The surface covered by the binder combined a helical stretch of the target with neighbouring strands and loops, offering nonpolar side chains, charged groups and exposed backbone. The target was a DUF1330 domain-containing protein from Rhodobacterales, and the binder a 123-residue nanobody, numbered sequentially rather than by an antibody scheme.

Target sequence: MAYVYVNLVLEDPETMAAYREKAGAALQKHGAKPLVSTPQQTVIEGTRDETGIGVILQFPDVEAAKAWIEDPELQETHALRRAAGQSAITLLA

Starting design: EVQLLESGGGEVQPGGSLRLSCAASGFTFSNSLMSWYRQAPGKQREWVSTIDWNGKTFYAESVKGRFTISRDNAKNTLYLQMSSLRAEDTAVYYCAKEDPFDPEWFTKANIYWGQGTLVTVKP

Co-folded model of the target and the binder:
């Protein structure tokens, strides 16, 4: 199993709605499951960049997570996510 | 089970004011991303304003400075205060719930809509 942490600071709600319409199918294509999704994150130690929507995704393996982000058919969907706000995605493998 | 009921629409003169309300039930309102949309006759529905769970507000350029979105989490109610109304603001206004963090991404529609309330700004 591989895990992916998403931090998304919302900047454009209209574009976020468009992304959300496509995001579920895009994740399912590569076997991902959203394990945690929360509107708020609390820093309990240290400092970090601005936090927003926090998501933990589970992928079958690292290759599936990389395939998801690199999929030529999903690049417009990923562009919507980046246009909706400040998106930072970290693979924990 | 998500229910959104708009009210407060009506007729108003140009330059006038109206306050729209949206009563919400069937979800945790305080954690929600809430929006107003509008649809003028013969046009596509367009985004007007959004307020997030922290109270951060977003506005379409066409309404900035004239409309104010707010929420009362104790009453599960979303508001839109409209002022300096113009003829082009005439539309059916819709309340919407569009939480991007909803864990049901795989099984549910992205946006839940109310029935709408008509706002008419007289010529």

At the outset, binder L33, W47, T50 and F58 covered the target between L10 and E14. Binder N31, W53 and F101 gathered around target P39, while other CDR3 residues reached the helix bearing target R20. All structures, and all judgements of stronger or weaker binding, were computed rather than measured. Each mutant was built on and compared with the baseline, the best design up to that point.

With L33→K and T50→R, predicted affinity fell far below the baseline's. The original residues had rested against target L10 and P13, respectively. The mutant could not be placed reliably, but long, positively charged side chains plausibly suited this nonpolar patch poorly.

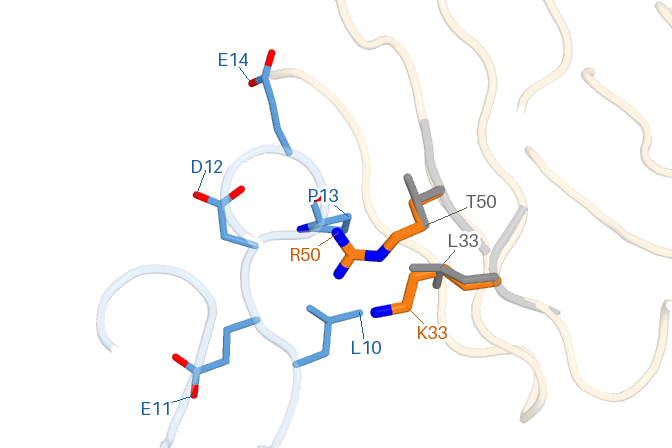
L33→K and T50→R are overlaid on the earlier pose near target L10 and P13, with old side chains gray, new ones orange and target residues blue. Only one of the repeated predictions is pictured each time, with dashes for its possible hydrogen bonds; the text counts only contacts that most of the models share.

The F101→N, W105→I mutant was predicted to lose affinity. Binder F101 had lain against target S37, T38, P39 and I53, and W105 against target A23 and L27. No dependable pose emerged; removing two aromatic side chains may have cost too much packing.

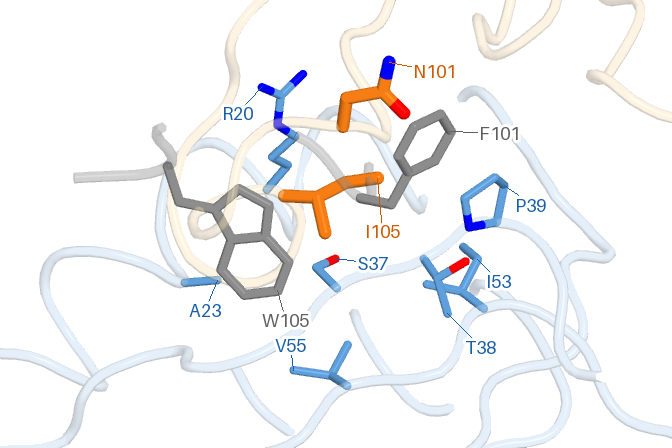
F101→N and W105→I are overlaid on the earlier pose near target A23, S37, P39 and I53.

The T50→I, F58→Y mutant's computed affinity decreased sharply. Both original residues had touched target P13, with F58 in CDR2 also covering target L10 and E11. Extra bulk and a hydroxyl might have crowded this patch, though the new geometry was uncertain.

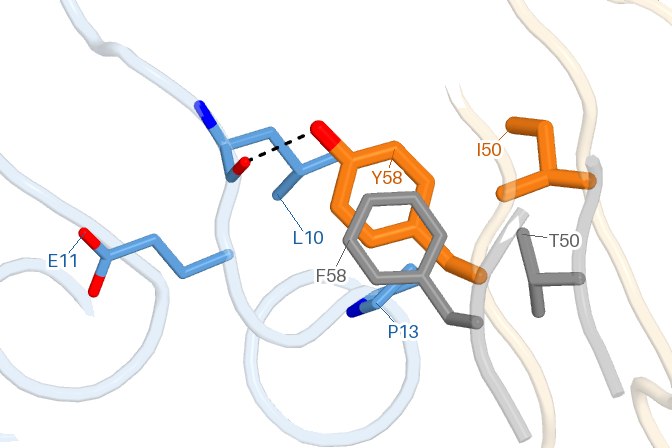
T50→I and F58→Y are shown with target L10, E11 and P13.

When binding was modelled for F58→M with D102→E, the mutant bound far less strongly than the baseline. Binder D102 had only grazed target R20 and S37, so losing the ring over target P13 seemed the likelier cause, although no trustworthy pose was available to confirm it.

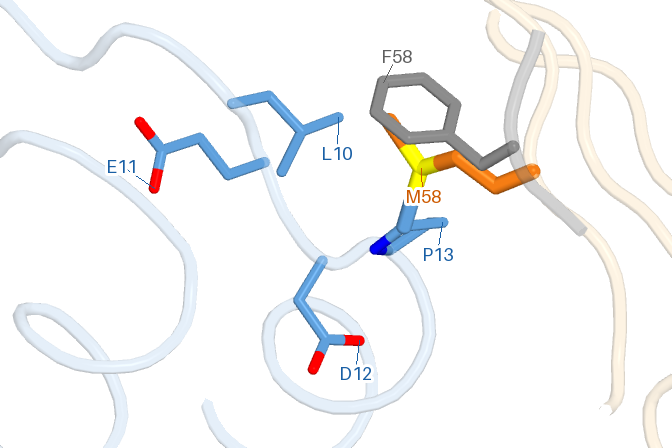
F58→M is shown beside target L10 through P13.

The F101→N, N110→Q mutant was expected to bind more avidly than the baseline. Binder N101 kept only the contact with target P39, and Q110 merely brushed target R20; both positions gave up backbone hydrogen bonds. The pose shifted, with binder E98 forming a salt bridge to target R20, P100 meeting target P39, and W105 moving from target A23 and L27 to M16. This reseating may have outweighed the losses, which included binder W53's hydrogen bond to target P39. Both substitutions were carried forward.

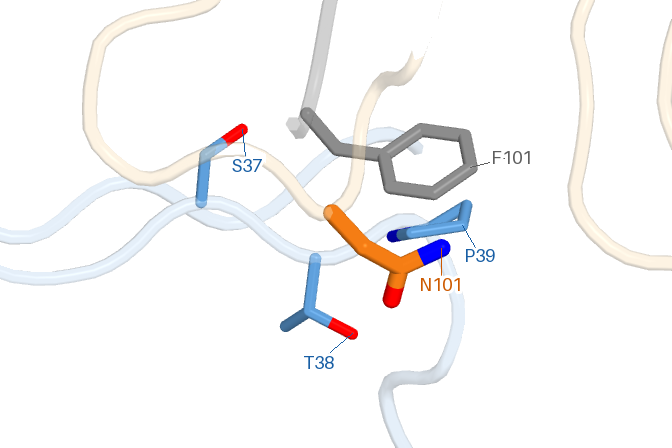
F101→N is shown near target S37, T38 and P39, with the old binder overlaid on the new pose.

As a variant of this new baseline, F58→N with K108→E was a weaker predicted binder. Binder N58 still touched target P13 but no longer L10 or E11, whereas E108 preserved the backbone hydrogen bond to target R20. Reduced coverage was one possible cause, alongside lost packing of binder W105 and A109 against target R20 and E21, respectively.

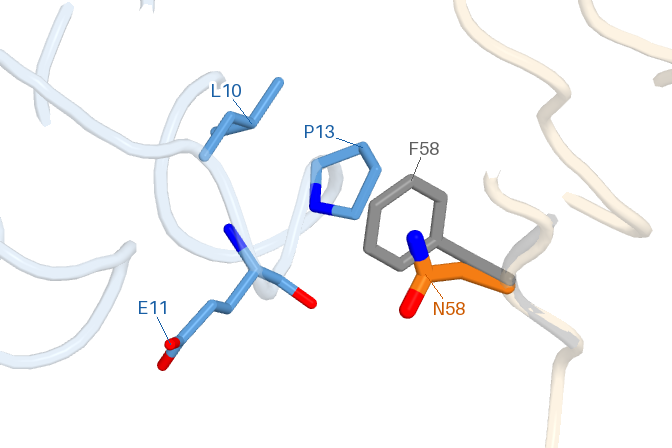
F58→N is shown with target L10, E11 and P13.

With W53→M and T107→D, predicted affinity was roughly retained. Binder M53 kept target P39 but lost I53. D107 preserved a backbone hydrogen bond with target G24 and added packing there and at A23, while binder P103 settled against target P34 through V36. Gains and losses may have cancelled, and the baseline stood.

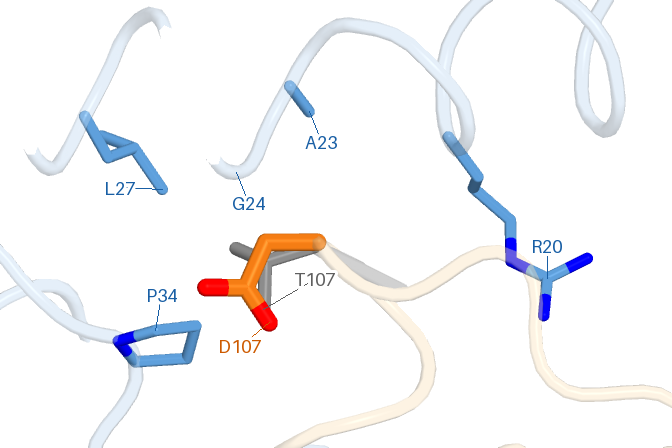
T107→D is shown with target A23, G24, L27 and P34.

The F58→T, P100→G mutant was predicted to lose much of its affinity. Binder P100 had contacted target P39 while its backbone hydrogen-bonded to target S37 and T38. Glycine could have loosened that segment as threonine removed the ring at 58, but the mutant's placement was unresolved.

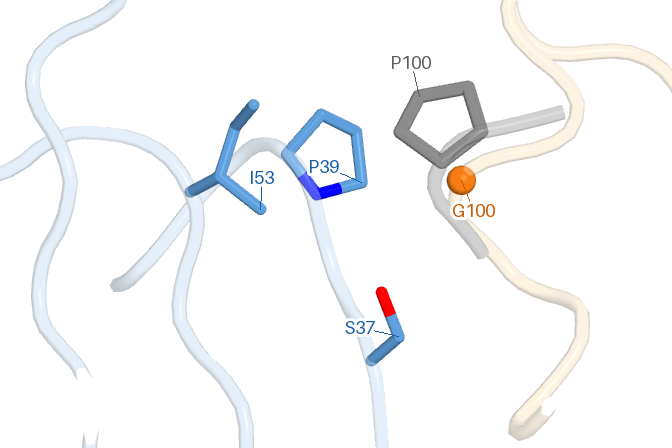
P100→G is shown with target S37, P39 and I53.

The P103→F, K108→D mutant's modelled affinity decreased. Where proline had skimmed the target's strand, F103 pressed against target S37 and P39, and D108 kept the backbone bond to target R20. However, binder P100 lost its bond to target S37, and both it and binder N101 left target P39, suggesting that the new ring displaced its neighbours.

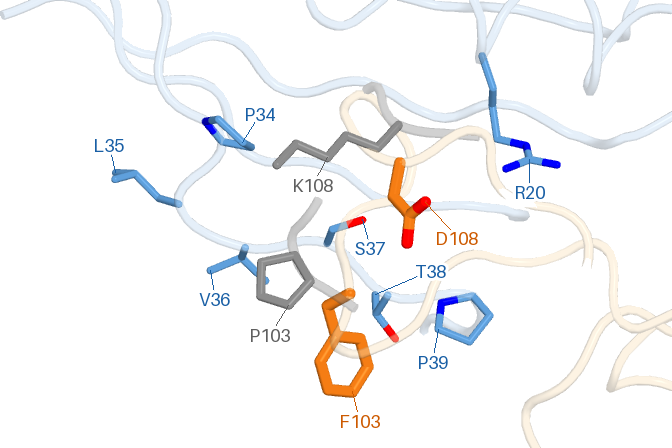
P103→F and K108→D are shown with target R20 and P34 through P39.

Binding computed for N101→M with A109→R was about as strong as the baseline's. M101 extended from target P39 to T38, and R109 added contact with target A17 and a salt bridge to target E21, which alanine had simply touched. These additions did not explain the unchanged result, and neither substitution was kept.

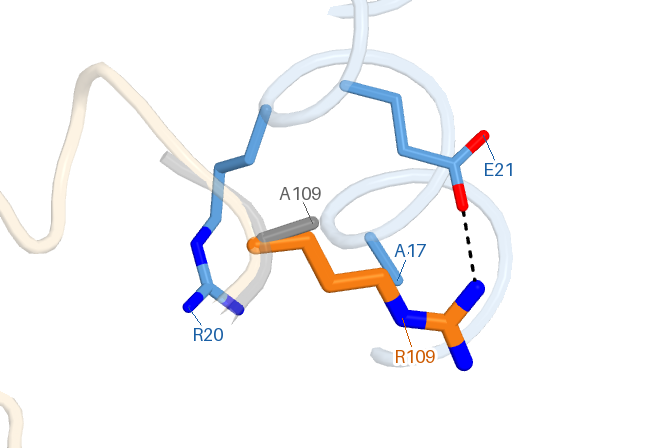
A109→R is shown with target A17, R20 and E21.

The F58→R, P103→R mutant was expected to bind far less avidly than the baseline. It had no reliable pose. Since binder P103 had made only glancing contact, exchanging the ring over target L10 and P13 for a charge was the more plausible liability.

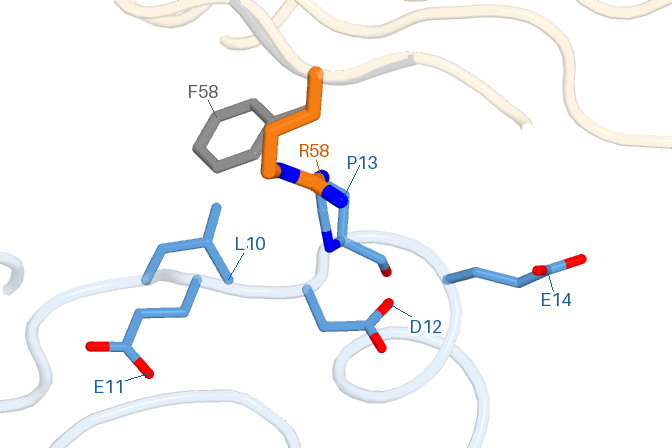
F58→R is overlaid on the earlier pose beside target L10 through E14.

As a variant of the baseline, N101→S with I111→L was a stronger predicted binder. Serine touched target P39 more lightly than asparagine had, and neither residue at binder position 111 made lasting target contact. Binder T107 traded packing against target L27 for G24. The contacts offered no clear explanation. Both substitutions entered the baseline.

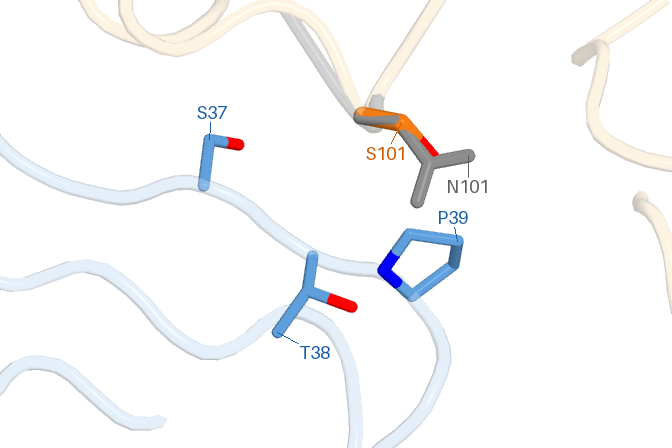
N101→S is shown with target S37, T38 and P39.

With S101→R and T107→V, computed affinity stayed near the baseline's. R101 made firmer contact with target P39. Threonine had leaned on target G24 and P34; valine lay against target A23, L27 and P34, with a backbone hydrogen bond to G24. These contacts brought no evident net benefit, and the pair was not retained.

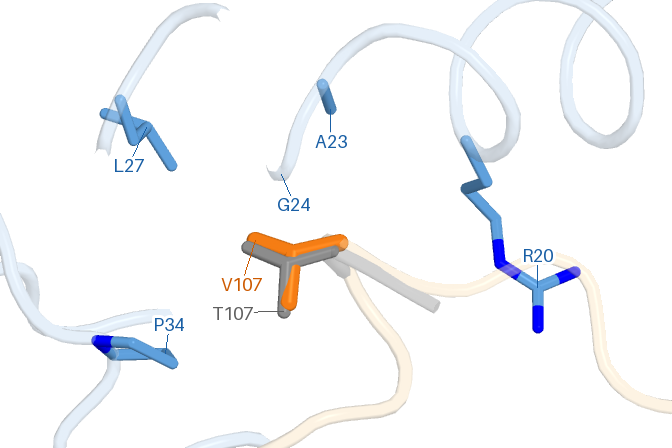
T107→V is shown with target A23, G24, L27 and P34.

The W105→E, K108→Y mutant was predicted to suffer a large loss of affinity. Binder W105 had nestled against target M16, R20 and I53, whereas glutamate found no steady partner, and Y108 only grazed target Q28. Both backbone bonds to target R20 vanished, and binder F106 left target V6, M16 and Y19, suggesting that this part of CDR3 had come unseated.

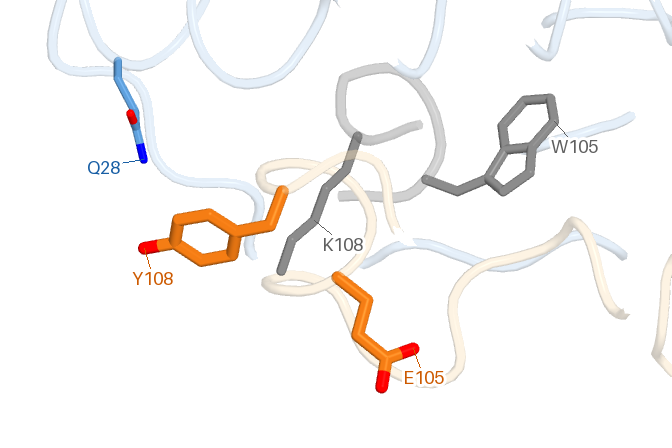
W105→E and K108→Y are shown with target Q28, with the old binder overlaid on the new pose.

The P100→S, S101→F mutant's computed affinity decreased greatly. S100 retained contact with target S37 and P39 but lost the backbone bond with T38, while F101 spread over target T38 through Q40. Losing proline's rigidity, adding bulk beside it, or both may have disturbed the backbone pairing.

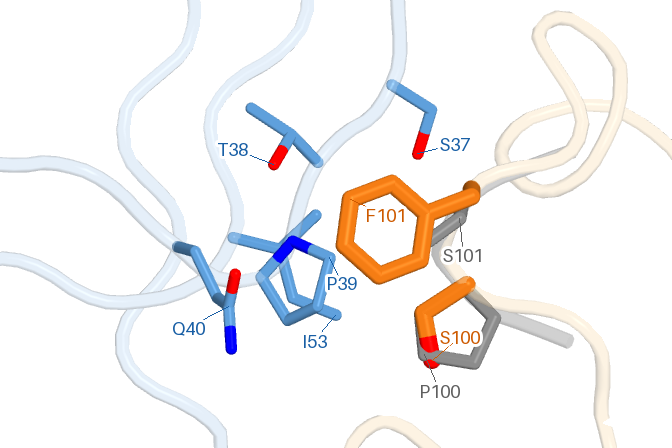
P100→S and S101→F are shown with target S37 through Q40 and I53.

When binding was modelled for N31→L with T107→V, the mutant bound more strongly than the baseline. In CDR1, N31 had scarcely reached target P39, whereas leucine rested against target Q40. V107 kept threonine's contacts with target G24 and P34 and added a backbone bond to G24. Valine had brought no net gain alongside S101→R, which hinted at a contribution from leucine, but neither substitution was tested alone. Both were kept.

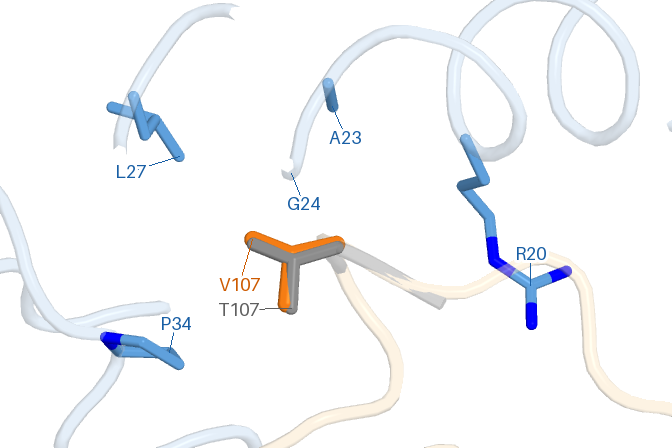
T107→V is shown among target R20, G24, L27 and P34.

The best design overall carried N31→L, F101→S, T107→V, N110→Q and I111→L, and was predicted to bind far better than the start, with a confidently modelled interface.

Final design: EVQLLESGGGEVQPGGSLRLSCAASGFTFSLSLMSWYRQAPGKQREWVSTIDWNGKTFYAESVKGRFTISRDNAKNTLYLQMSSLRAEDTAVYYCAKEDPSDPEWFVKAQLYWGQGTLVTVKP

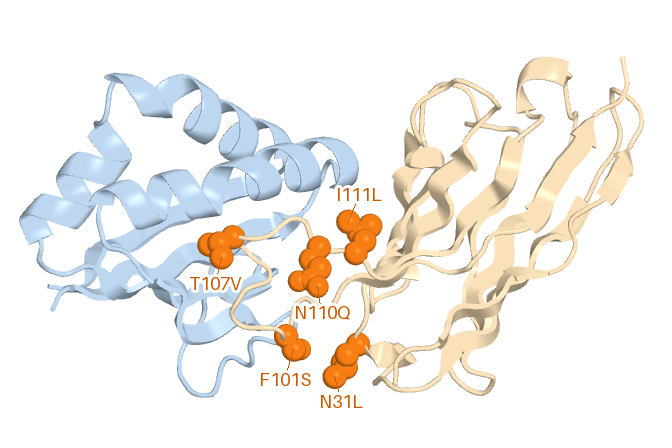
The whole final complex is shown with the target pale blue, the binder pale orange and side chains differing from the start as orange spheres.

The predictions favored a binder that held three areas of this target. Over target L10 through E14, they favored uncharged packing from binder L33, W47, T50 and F58, beside a hydrogen bond from binder K56 to the target backbone. Every mutant replacing F58 fared worse, although each carried a second substitution.

Along the target's helix and adjoining strands, they favored large aromatics in CDR3: W105 against target M16, R20 and I53, and F106 against target V6, M16, Y19, V55 and L57. Target R20 took a salt bridge from binder E98 and backbone hydrogen bonds from binder W105 and K108, while the compact binder V107 sat against target G24 and P34.

Around target S37 through Q40, they favored proline at binder position 100, with nonpolar binder L31 and W53 nearby. Serine suited binder position 101, though long, flexible side chains appeared tolerated. The changes to avoid, as far as paired substitutions could show, were charge over target L10 and P13, loss of binder F58, P100 or W105, and added bulk that disturbed the backbone bonds to target S37 and T38.